# Substitutions in a minibinder against a Planctomycetota nucleotidyltransferase

The starting design was a 67-residue minibinder, three helices and a short tail, modelled against a loop-rich surface of a nucleotidyltransferase from Planctomycetota.

Target sequence: MASTLDILRRLQQANVEFVLVGGMAGVLHGASQVTEDLDVCAPFTSENLGRLIASLDGLRPMLRMQARPIPLSRDPAILTTYRNLYLSTDLGQLDVLSDITGIGAFAEVTRRSTSMTVQGLVCRVIDLAALIDAKRALGRAKDLQVALELEAILKNIRSR

Starting design: SEEEEAKAILKGLFGLKVYFMENGDAEALEKILKLIVEVKEKHPEIFEPVSDEFQKAMEKMNGKDNY

Predicted complex (target, then binder):
């Protein structure tokens, strides 16, 4: 948790555009999942990916591969060739996604997001309904179980 | 057409990208990625991460599926 907040602080300080998604977004909406991984949706433009590189300076970011980790390229134009960046850093894992299954790319994800304060940091977080849609679009048994929990949370919010 | 040829080249380059990522060959990967950027610069109107079957295969290999 503390290392995850340090990654978030770095992203914010470098003015990286992103929306929090995945398990951390679920926890922020009240889900019971325990996660230390950080998942974000971000625009894969050279400008934003350059800011991402700067935000991770000194943290030895590596692409997670089956055979061995690969150092993250320092050329933002090269990074635009990836759909997703699955990173390990000295502060923990960070996954950067260009689009979210069932939702769309950064513009669509941002439209379905809200601002939340995460231990003093103001971050965009995907809406609860959008997170449910994404989990159902993935469709694995574990995703559907998470979707059921999130749907129950959403129902309670709407009944208040 | 020149556009169709560029799309076919990109598909081949993405295949090599996945291959070298799976093998952890950072030097070869960098070279392939530079070629992809060059094709994108020469054909900016046709560059889309259209079908990214190889990116989806990478996601499965990493076991990351938080959506």
């Amino acid at each position: 948790m503390a290392s995850t907040l340090d990654i978030l602080r770095r992203l914010q300080q470098a003015n990286v555009e992103f929306v929090l998604v995945g398990g951390m977004a679920g926890v922020l909406h009240g889900a019971s999942q325990v996660t230390e991984d950080l998942d974000v949706c971000a625009p894969f433009t050279s400008e934003n990916l350059g800011r991402l590189i700067a935000s991770l300076d000194g943290l030895r970011p590596m692409l997670r591969m089956q055979a061995r980790p690969i150092p993250l390229s320092r050329d933002p134009a090269i990074l635009t060739t990836y759909r997703n960046l699955y990173l390990s850093t000295d502060l923990g894992q960070l996954d950067v996604l260009s689009d979210i299954t069932g939702i769309g790319a950064f513009a669509e994800v941002t439209r379905r997001s809200t601002s939340m304060t995460v231990q003093g940091l103001v971050c965009r977080v995907i809406d609860l309904a959008a997170l449910i849609d994404a989990k159902r679009a993935l469709g694995r048994a574990k995703d559907l179980q998470v979707a059921l929990e999130l749907e129950a949370i959403l129902k309670n919010i709407r009944s208040r | 057409s020149e556009e169709e040829e560029a799309k076919a080249i990109l598909k081949g380059l993405f295949g090599l990208k996945v291959y070298f990522m799976e093998n952890g060959d950072a030097e070869a990967l960098e070279k392939i990625l530079k070629l992809i950027v060059e094709v994108k610069e020469k054909h900016p109107e046709i560059f889309e991460p259209v079908s990214d079957e190889f990116q989806k295969a990478m996601e499965k290999m990493n076991g990351k599926d938080n959506y």

Helices 1 and 2 covered the target's Met65, Ile70, Ile78, Thr81 and Tyr82, while helix 3 ran past its Arg83, Asn84 and Tyr86. In the tail, Lys64 and Asp65 formed salt bridges, and Tyr67 reached a hydrophobic pocket lined by target Val21, Leu97, Ile100 and Leu138.

All structures and effects on binding described here were computed, not measured. Each round was compared with the template, the best design up to that point.

## Round 1: Glu22Phe, Ala26Phe, Tyr67Met

These three substitutions were expected to hurt binding. Glu22 in helix 1 had only grazed target Ala67, and Ala26 in helix 2 target Ile70 and Pro71. Both became bulky, while the tail lost its aromatic ring. The variant could not be placed reliably, so the cause remained open.

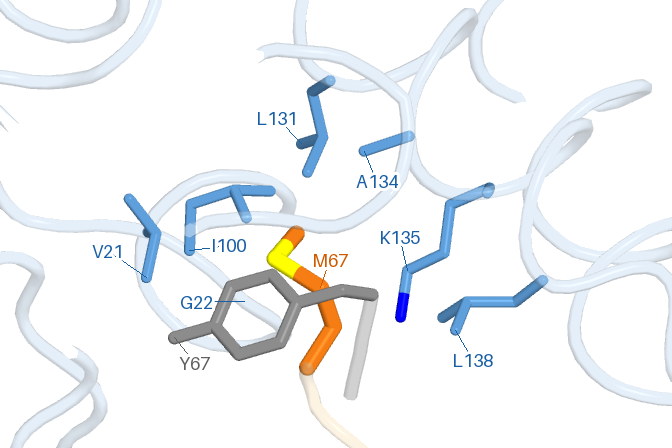
Tyr67Met, with the old side chain in gray, the new one in orange, and target residues including Val21, Ile100 and Leu138 in blue. Each close-up shows one of several predicted models, with close polar atoms joined by dashes; the text counts only contacts that most of the models share.

## Round 2: Lys17Arg, Leu33Phe, Tyr67Thr

This set was also expected to hurt. Lys17 in helix 1 had hydrogen-bonded to the backbone of target Thr81 and, like the binder's Leu33, rested against target Tyr82. A small, polar threonine may have filled the tail's pocket poorly, but there was no trustworthy pose to confirm this.

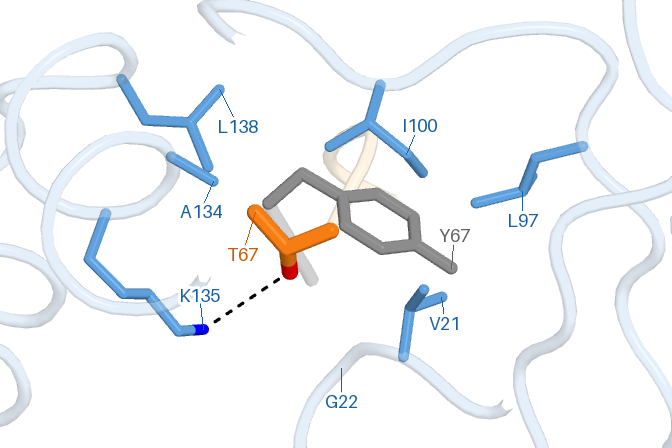
Tyr67Thr among target Val21, Leu97, Ile100 and Leu138.

## Round 3: Leu29Lys, Lys34Glu, Met61Phe

Together, these changes were expected to hurt. In helix 2, Leu29 had met target Ile70 and Lys34 target Ile78; in helix 3, Met61 had met target Gln66. Putting a charge against an isoleucine was one plausible cost, although the variant's placement was too uncertain to tell.

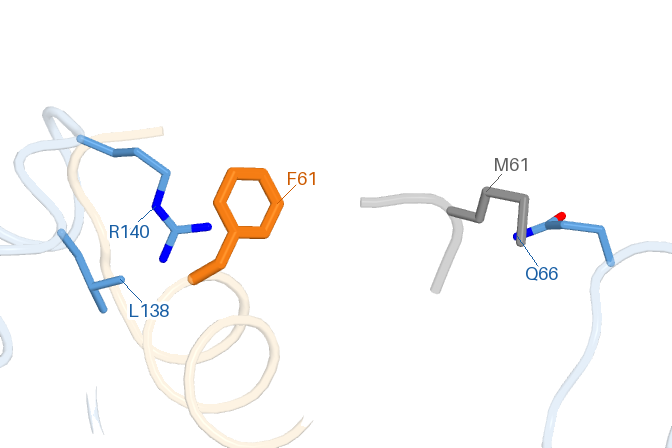
Met61Phe laid onto the earlier design's pose, with target Gln66, Leu138 and Arg140.

## Round 4: Leu33Ile

On its own, Leu33Ile was expected to hurt. This helix 2 leucine had lain against target Ile78 and Tyr82, and with isoleucine no dependable pose emerged. Isoleucine is similarly hydrophobic but branches nearer the backbone, which suggested that side-chain shape mattered here.

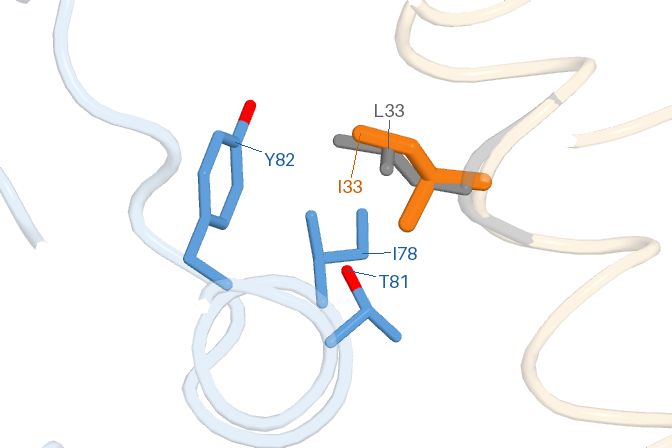
Leu33Ile beside target Ile78, Thr81 and Tyr82.

## Round 5: Lys34Asn, Met61Val, Tyr67Phe

The combination was expected to hurt binding. It shortened the side chains facing target Ile78 and Gln66 and removed the hydroxyl from the tail's ring. Asparagine and valine suit helices less well than the residues they replaced, a possible explanation that the uncertain pose could not settle.

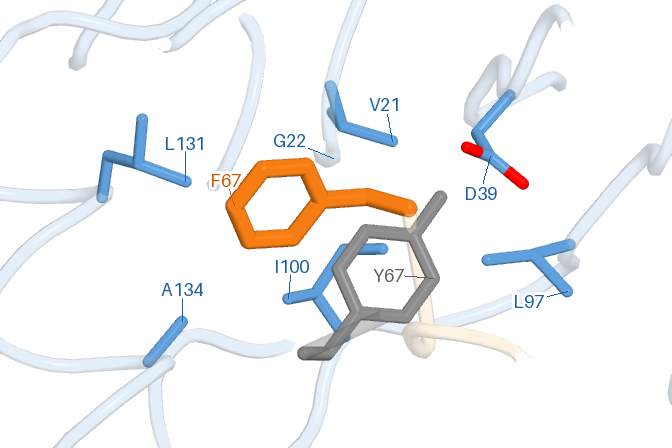
Tyr67Phe laid onto the earlier design's pose, with target Val21, Leu97, Ile100 and Leu131.

## Round 6: Val37Ile, Lys40Phe, Gln55Trp

These larger side chains were expected to hurt. In helix 2, Val37 had touched target Ala77 and Ile78, and Lys40 had hydrogen-bonded to target Thr80. Gln55 in helix 3 had met target Arg83. Crowding or loss of the lysine's bond may have contributed; the new contacts were unresolved.

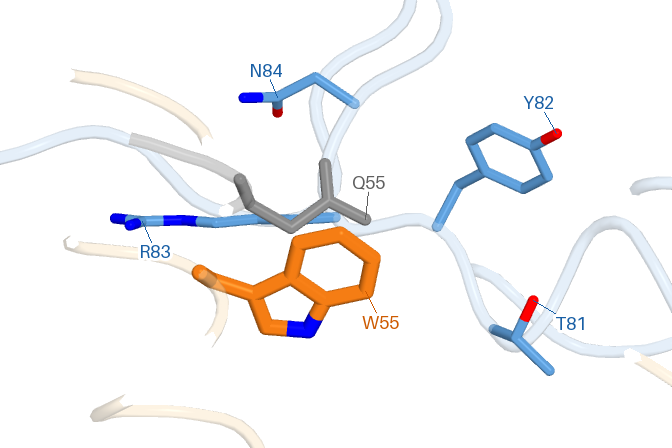
Gln55Trp with target Thr81, Tyr82, Arg83 and Asn84.

## Round 7: Glu30Leu, Leu33Phe, Glu59Met

This trio was expected to hurt, leaving the starting design as the template. Glu30 and Leu33 had adjoined target Ile78, and Glu59 in helix 3 had hydrogen-bonded to target Asn84 and Tyr86. Methionine would replace those bonds poorly, though without a reliable pose this remained an inference.

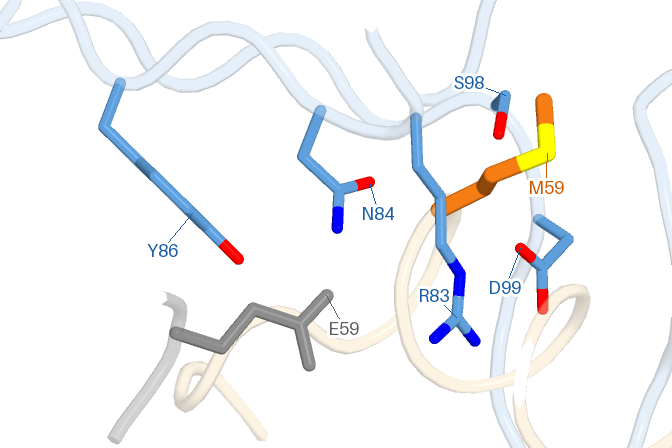
Glu59Met laid onto the earlier design's pose, near target Arg83, Asn84 and Tyr86.

## Round 8: Lys64Ile

The single substitution Lys64Ile was expected to help, and it entered the template. The tail lysine had formed salt bridges with target Asp37, Asp39 and Asp95. Isoleucine gave these up but stayed against target Tyr86, and the binder's Glu48 gained a salt bridge to target Arg83.

A charged group must shed water to enter an interface, and salt bridges do not always repay that cost. A nonpolar side chain beside the tyrosine ring may have been the better trade.

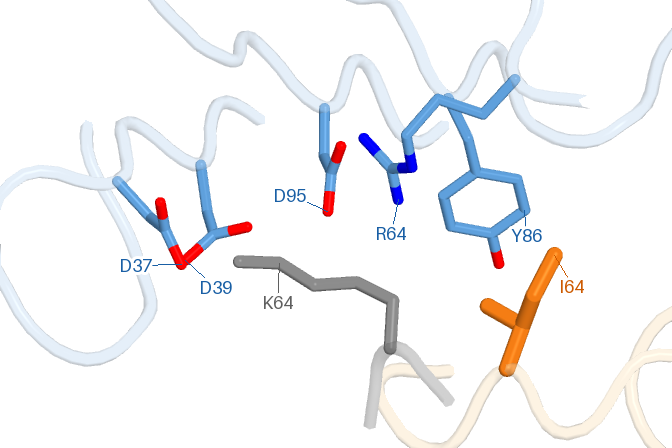
Lys64Ile with target Asp37, Asp39, Tyr86 and Asp95.

## Round 9: Glu30Asp, Val37Leu, Phe47Leu

Although chemically conservative, these substitutions were expected to hurt badly. In the template, Glu30 had hydrogen-bonded to target Ser73, Val37 had fitted against target Ala77, Ile78 and Thr81, and Phe47 in helix 3 had shared that threonine. No credible pose remained, perhaps because this patch depended on side-chain reach and shape.

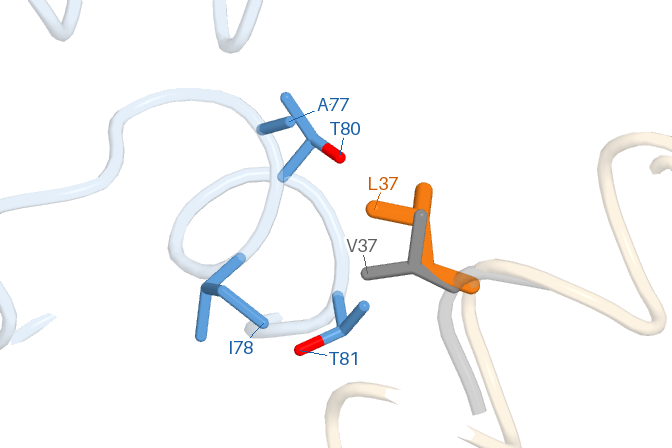
Val37Leu beside target Ala77, Ile78, Thr80 and Thr81.

## Round 10: Ile36Val, Asn62His, Tyr67Phe

This set was expected to help greatly, and all three were carried forward. Val36 in helix 2 kept the contact with target Thr81. In helix 3, Asn62 had only brushed target Gln66, whereas His62 lay against target Met65 and Gln66 and hydrogen-bonded to the methionine's backbone. Tyr67 had met target Leu97 and Ile100; Phe67 also reached target Val21, Gly22, Asp39, Leu131, Ala134 and Lys135. Beside it, the binder's Asn66 gained hydrogen bonds to target Tyr86 and Arg140.

Losing the hydroxyl may have let the ring settle into the largely nonpolar pocket. However, Tyr67Phe had also been in the unfavorable round 5, so it could not be credited alone.

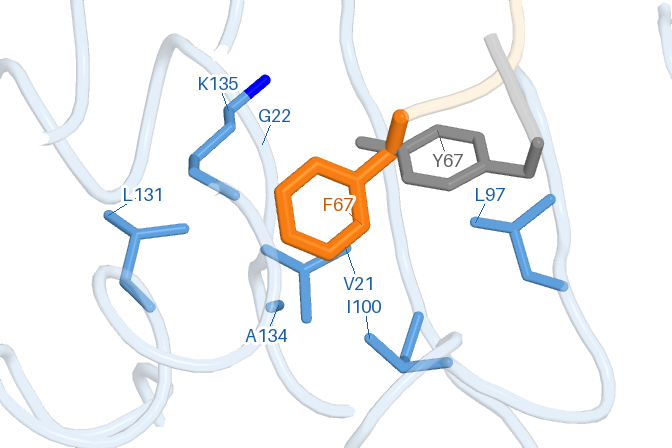
Tyr67Phe, with the old binder laid onto the new pose, among target Val21, Leu97, Ile100, Leu131 and Lys135.

## Round 11: Lys17His, Met21Phe, Glu22Asp

These helix 1 changes were expected to hurt considerably. His17 largely lost the lysine's contact with target Tyr82. Phe21 kept target Gln66 but exchanged target Ile70 for Met65, and Asp22 remained peripheral. In the tail, Asp65 also sat less closely against target Arg140, so the cost may have been spread across the interface.

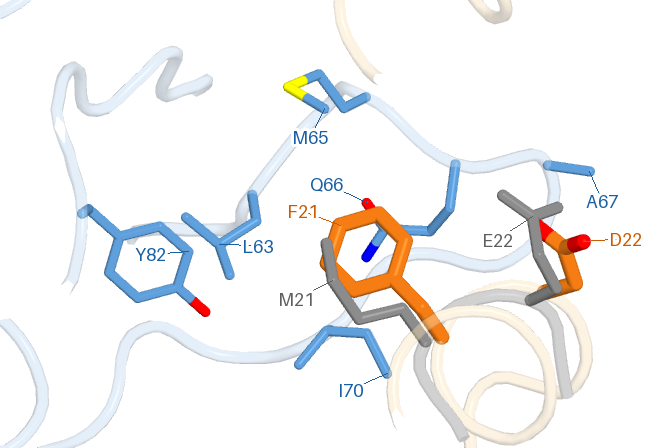
Met21Phe and Glu22Asp with target Met65, Gln66, Ala67 and Ile70.

## Round 12: Lys17Ala, Ser51Arg, Asn66Pro

Expected to help binding, these three joined the template. Ala17 gave up target Tyr82, but Arg51 in helix 3 stretched along target Thr81, Tyr82 and Arg83, where serine had met only the arginine. Pro66 lost a hydrogen bond to target Tyr86 while staying against its ring and keeping the backbone bond to target Arg140. The binder's Glu22 and Gln55 gained bonds to the backbone of target Ala67 and Arg83, respectively, though helix 2 lost some contacts.

Arginine's reach and a tail stiffened by proline were both plausible contributors, but neither was isolated.

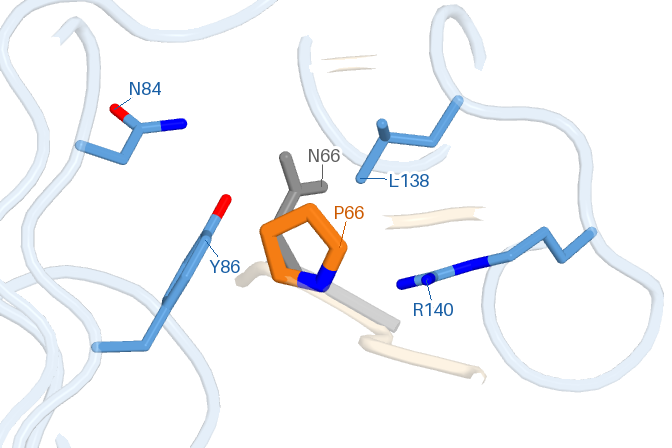
Asn66Pro with target Asn84, Tyr86, Leu138 and Arg140.

## Round 13: Arg51Glu, Asp52Tyr, Gln55Ser

Altering helix 3 in this way was expected to hurt severely. Glu51 gained a salt bridge to target Arg83 but let go of target Thr81 and Tyr82, while Tyr52 stayed against the same arginine. Ser55 lost glutamine's contact with target Met65 and its bonds to the backbone of target Arg83 and Asn84. The new charge pair apparently could not offset the narrower coverage.

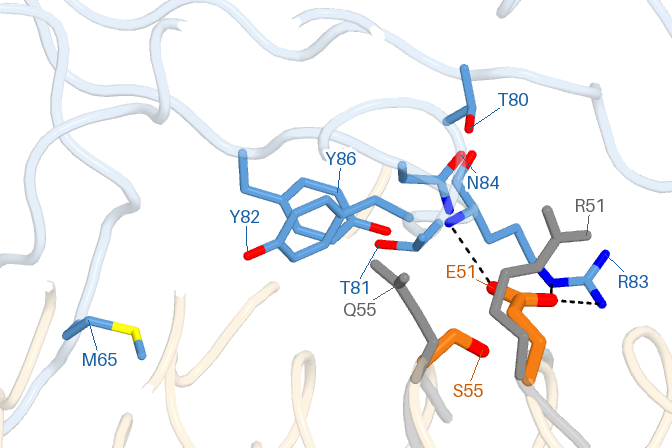
Arg51Glu and Gln55Ser with target Met65, Thr81, Tyr82, Arg83 and Asn84.

## Round 14: Phe47Trp, Gln55Val, Met58Lys

These substitutions, too, were expected to hurt greatly. Trp47 still met target Thr81, but Val55 could not hydrogen-bond to the target's backbone as glutamine had. Lys58 lost methionine's hold on target Met65 and Gln66. Loosening neighboring turns of helix 3 together may have explained the size of the loss.

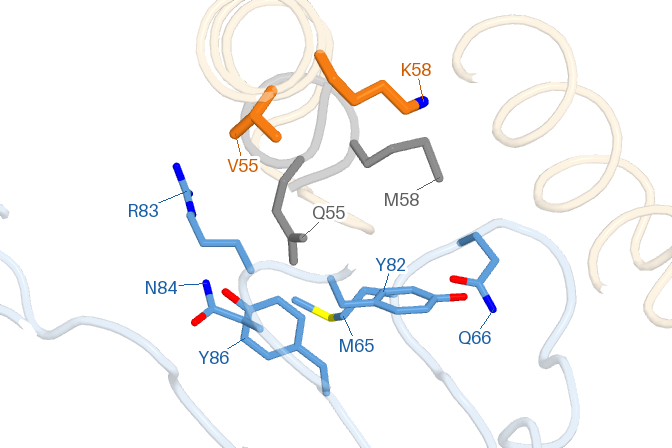
Gln55Val and Met58Lys with target Met65, Gln66, Arg83 and Asn84.

## Round 15: Phe20Trp, Leu33Phe, Gln55Thr

This set was expected neither to help nor to hurt, and the template stayed. Trp20 in helix 1 found no lasting contact, and Phe33 met target Ile78 and Tyr82 as leucine had. Thr55 retained only contact with target Arg83, without the backbone bonds. New contacts from the binder's Val37 and Lys40 to target Thr81 may have compensated, so glutamine's bonds appeared dispensable in this setting.

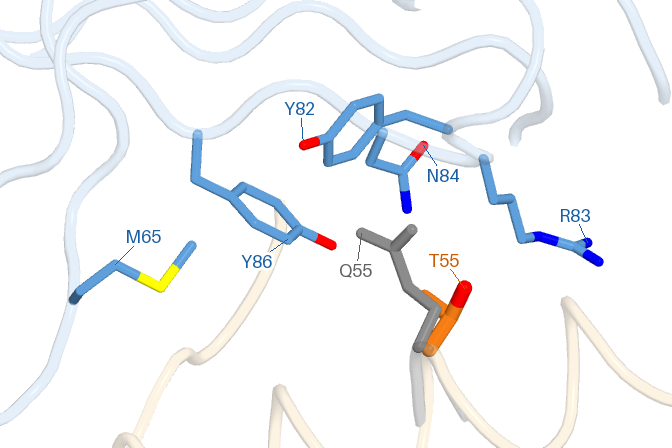
Gln55Thr near target Met65, Tyr82, Arg83 and Asn84.

## Round 16: Phe47Val, Met61Lys, Asp65Gly

Taken together, the three were expected to hurt. Val47 no longer reached target Thr81, Gly65 lost aspartate's salt bridges to target Arg140 and Lys142, and the binder shifted. Its position 61 had no stable contact before or after, making the other two substitutions the likelier causes.

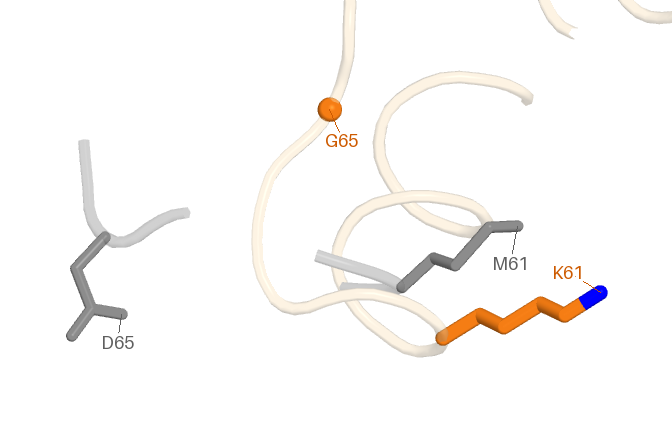
Asp65Gly and Met61Lys, with the old binder laid onto the new pose and no target residue near enough to draw.

## Round 17: Phe67Arg

Phe67Arg was expected to make little difference and was not kept. Arginine left most of the hydrophobic pocket, retaining target Leu97. It instead formed salt bridges with target Asp39 and Asp95 and a backbone bond to target Thr101, though near the like charge of target Arg64. The polar gains seemed roughly to balance the losses.

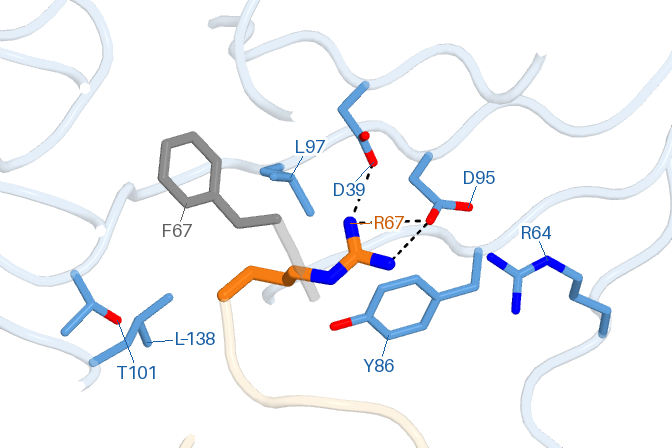
Phe67Arg, with the old binder laid onto the new pose, near target Asp39, Arg64, Asp95 and Leu97.

## Round 18: His62Asp

By itself, His62Asp was expected to hurt. Histidine had covered target Met65, Gln66 and Ala67, whereas aspartate made no persistent contact. A short, charged side chain probably could not replace the ring against this loop, consistent with the marginal contact asparagine had made there.

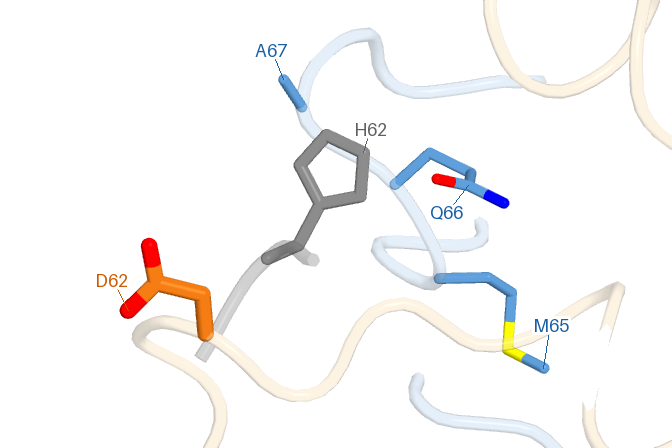
His62Asp beside target Met65, Gln66 and Ala67.

## The resulting design

The round 12 template was the best overall, with predicted binding far better than the start. It carried Lys17Ala, Ile36Val, Ser51Arg, Asn62His, Lys64Ile, Asn66Pro and Tyr67Phe, and its interface was modelled with confidence.

Final sequence: SEEEEAKAILKGLFGLAVYFMENGDAEALEKILKLVVEVKEKHPEIFEPVRDEFQKAMEKMHGIDPF

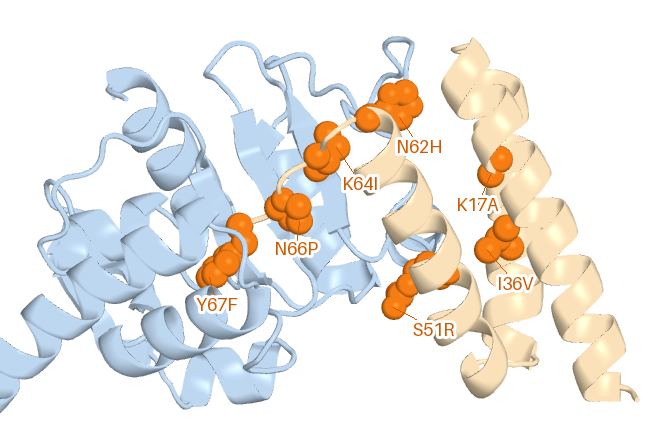
The whole final complex, with the target in pale blue, the binder in pale orange and the side chains that differ from the start as orange spheres.

## What this target wants from a binder

Along helix 2, the predictions favored hydrophobic side chains at 29, 33, 36 and 37, facing target Ile70, Ala77, Ile78, Thr81 and Tyr82, flanked by hydrogen bonds from the binder's Glu30 and Lys40. On helix 3 they favored reach: Phe47, Arg51 and Gln55 along target Thr81 to Asn84, Met58 and His62 against target Met65 and Gln66, and Glu59 bonded to target Tyr86.

In the tail, they favored nonpolar Ile64 and Pro66 beside target Tyr86, and an acid at 65 for target Arg140 and Lys142. Binder position 67 accepted either phenylalanine in the pocket or arginine paired with the target's nearby aspartates.

The clearest binder residues to avoid, each isolated by a single substitution, were isoleucine at 33, aspartate at 62 and lysine at 64. The predictions also disfavored sets that stripped several contacts from helix 3 or the tail, although those rounds could not assign the loss to one residue.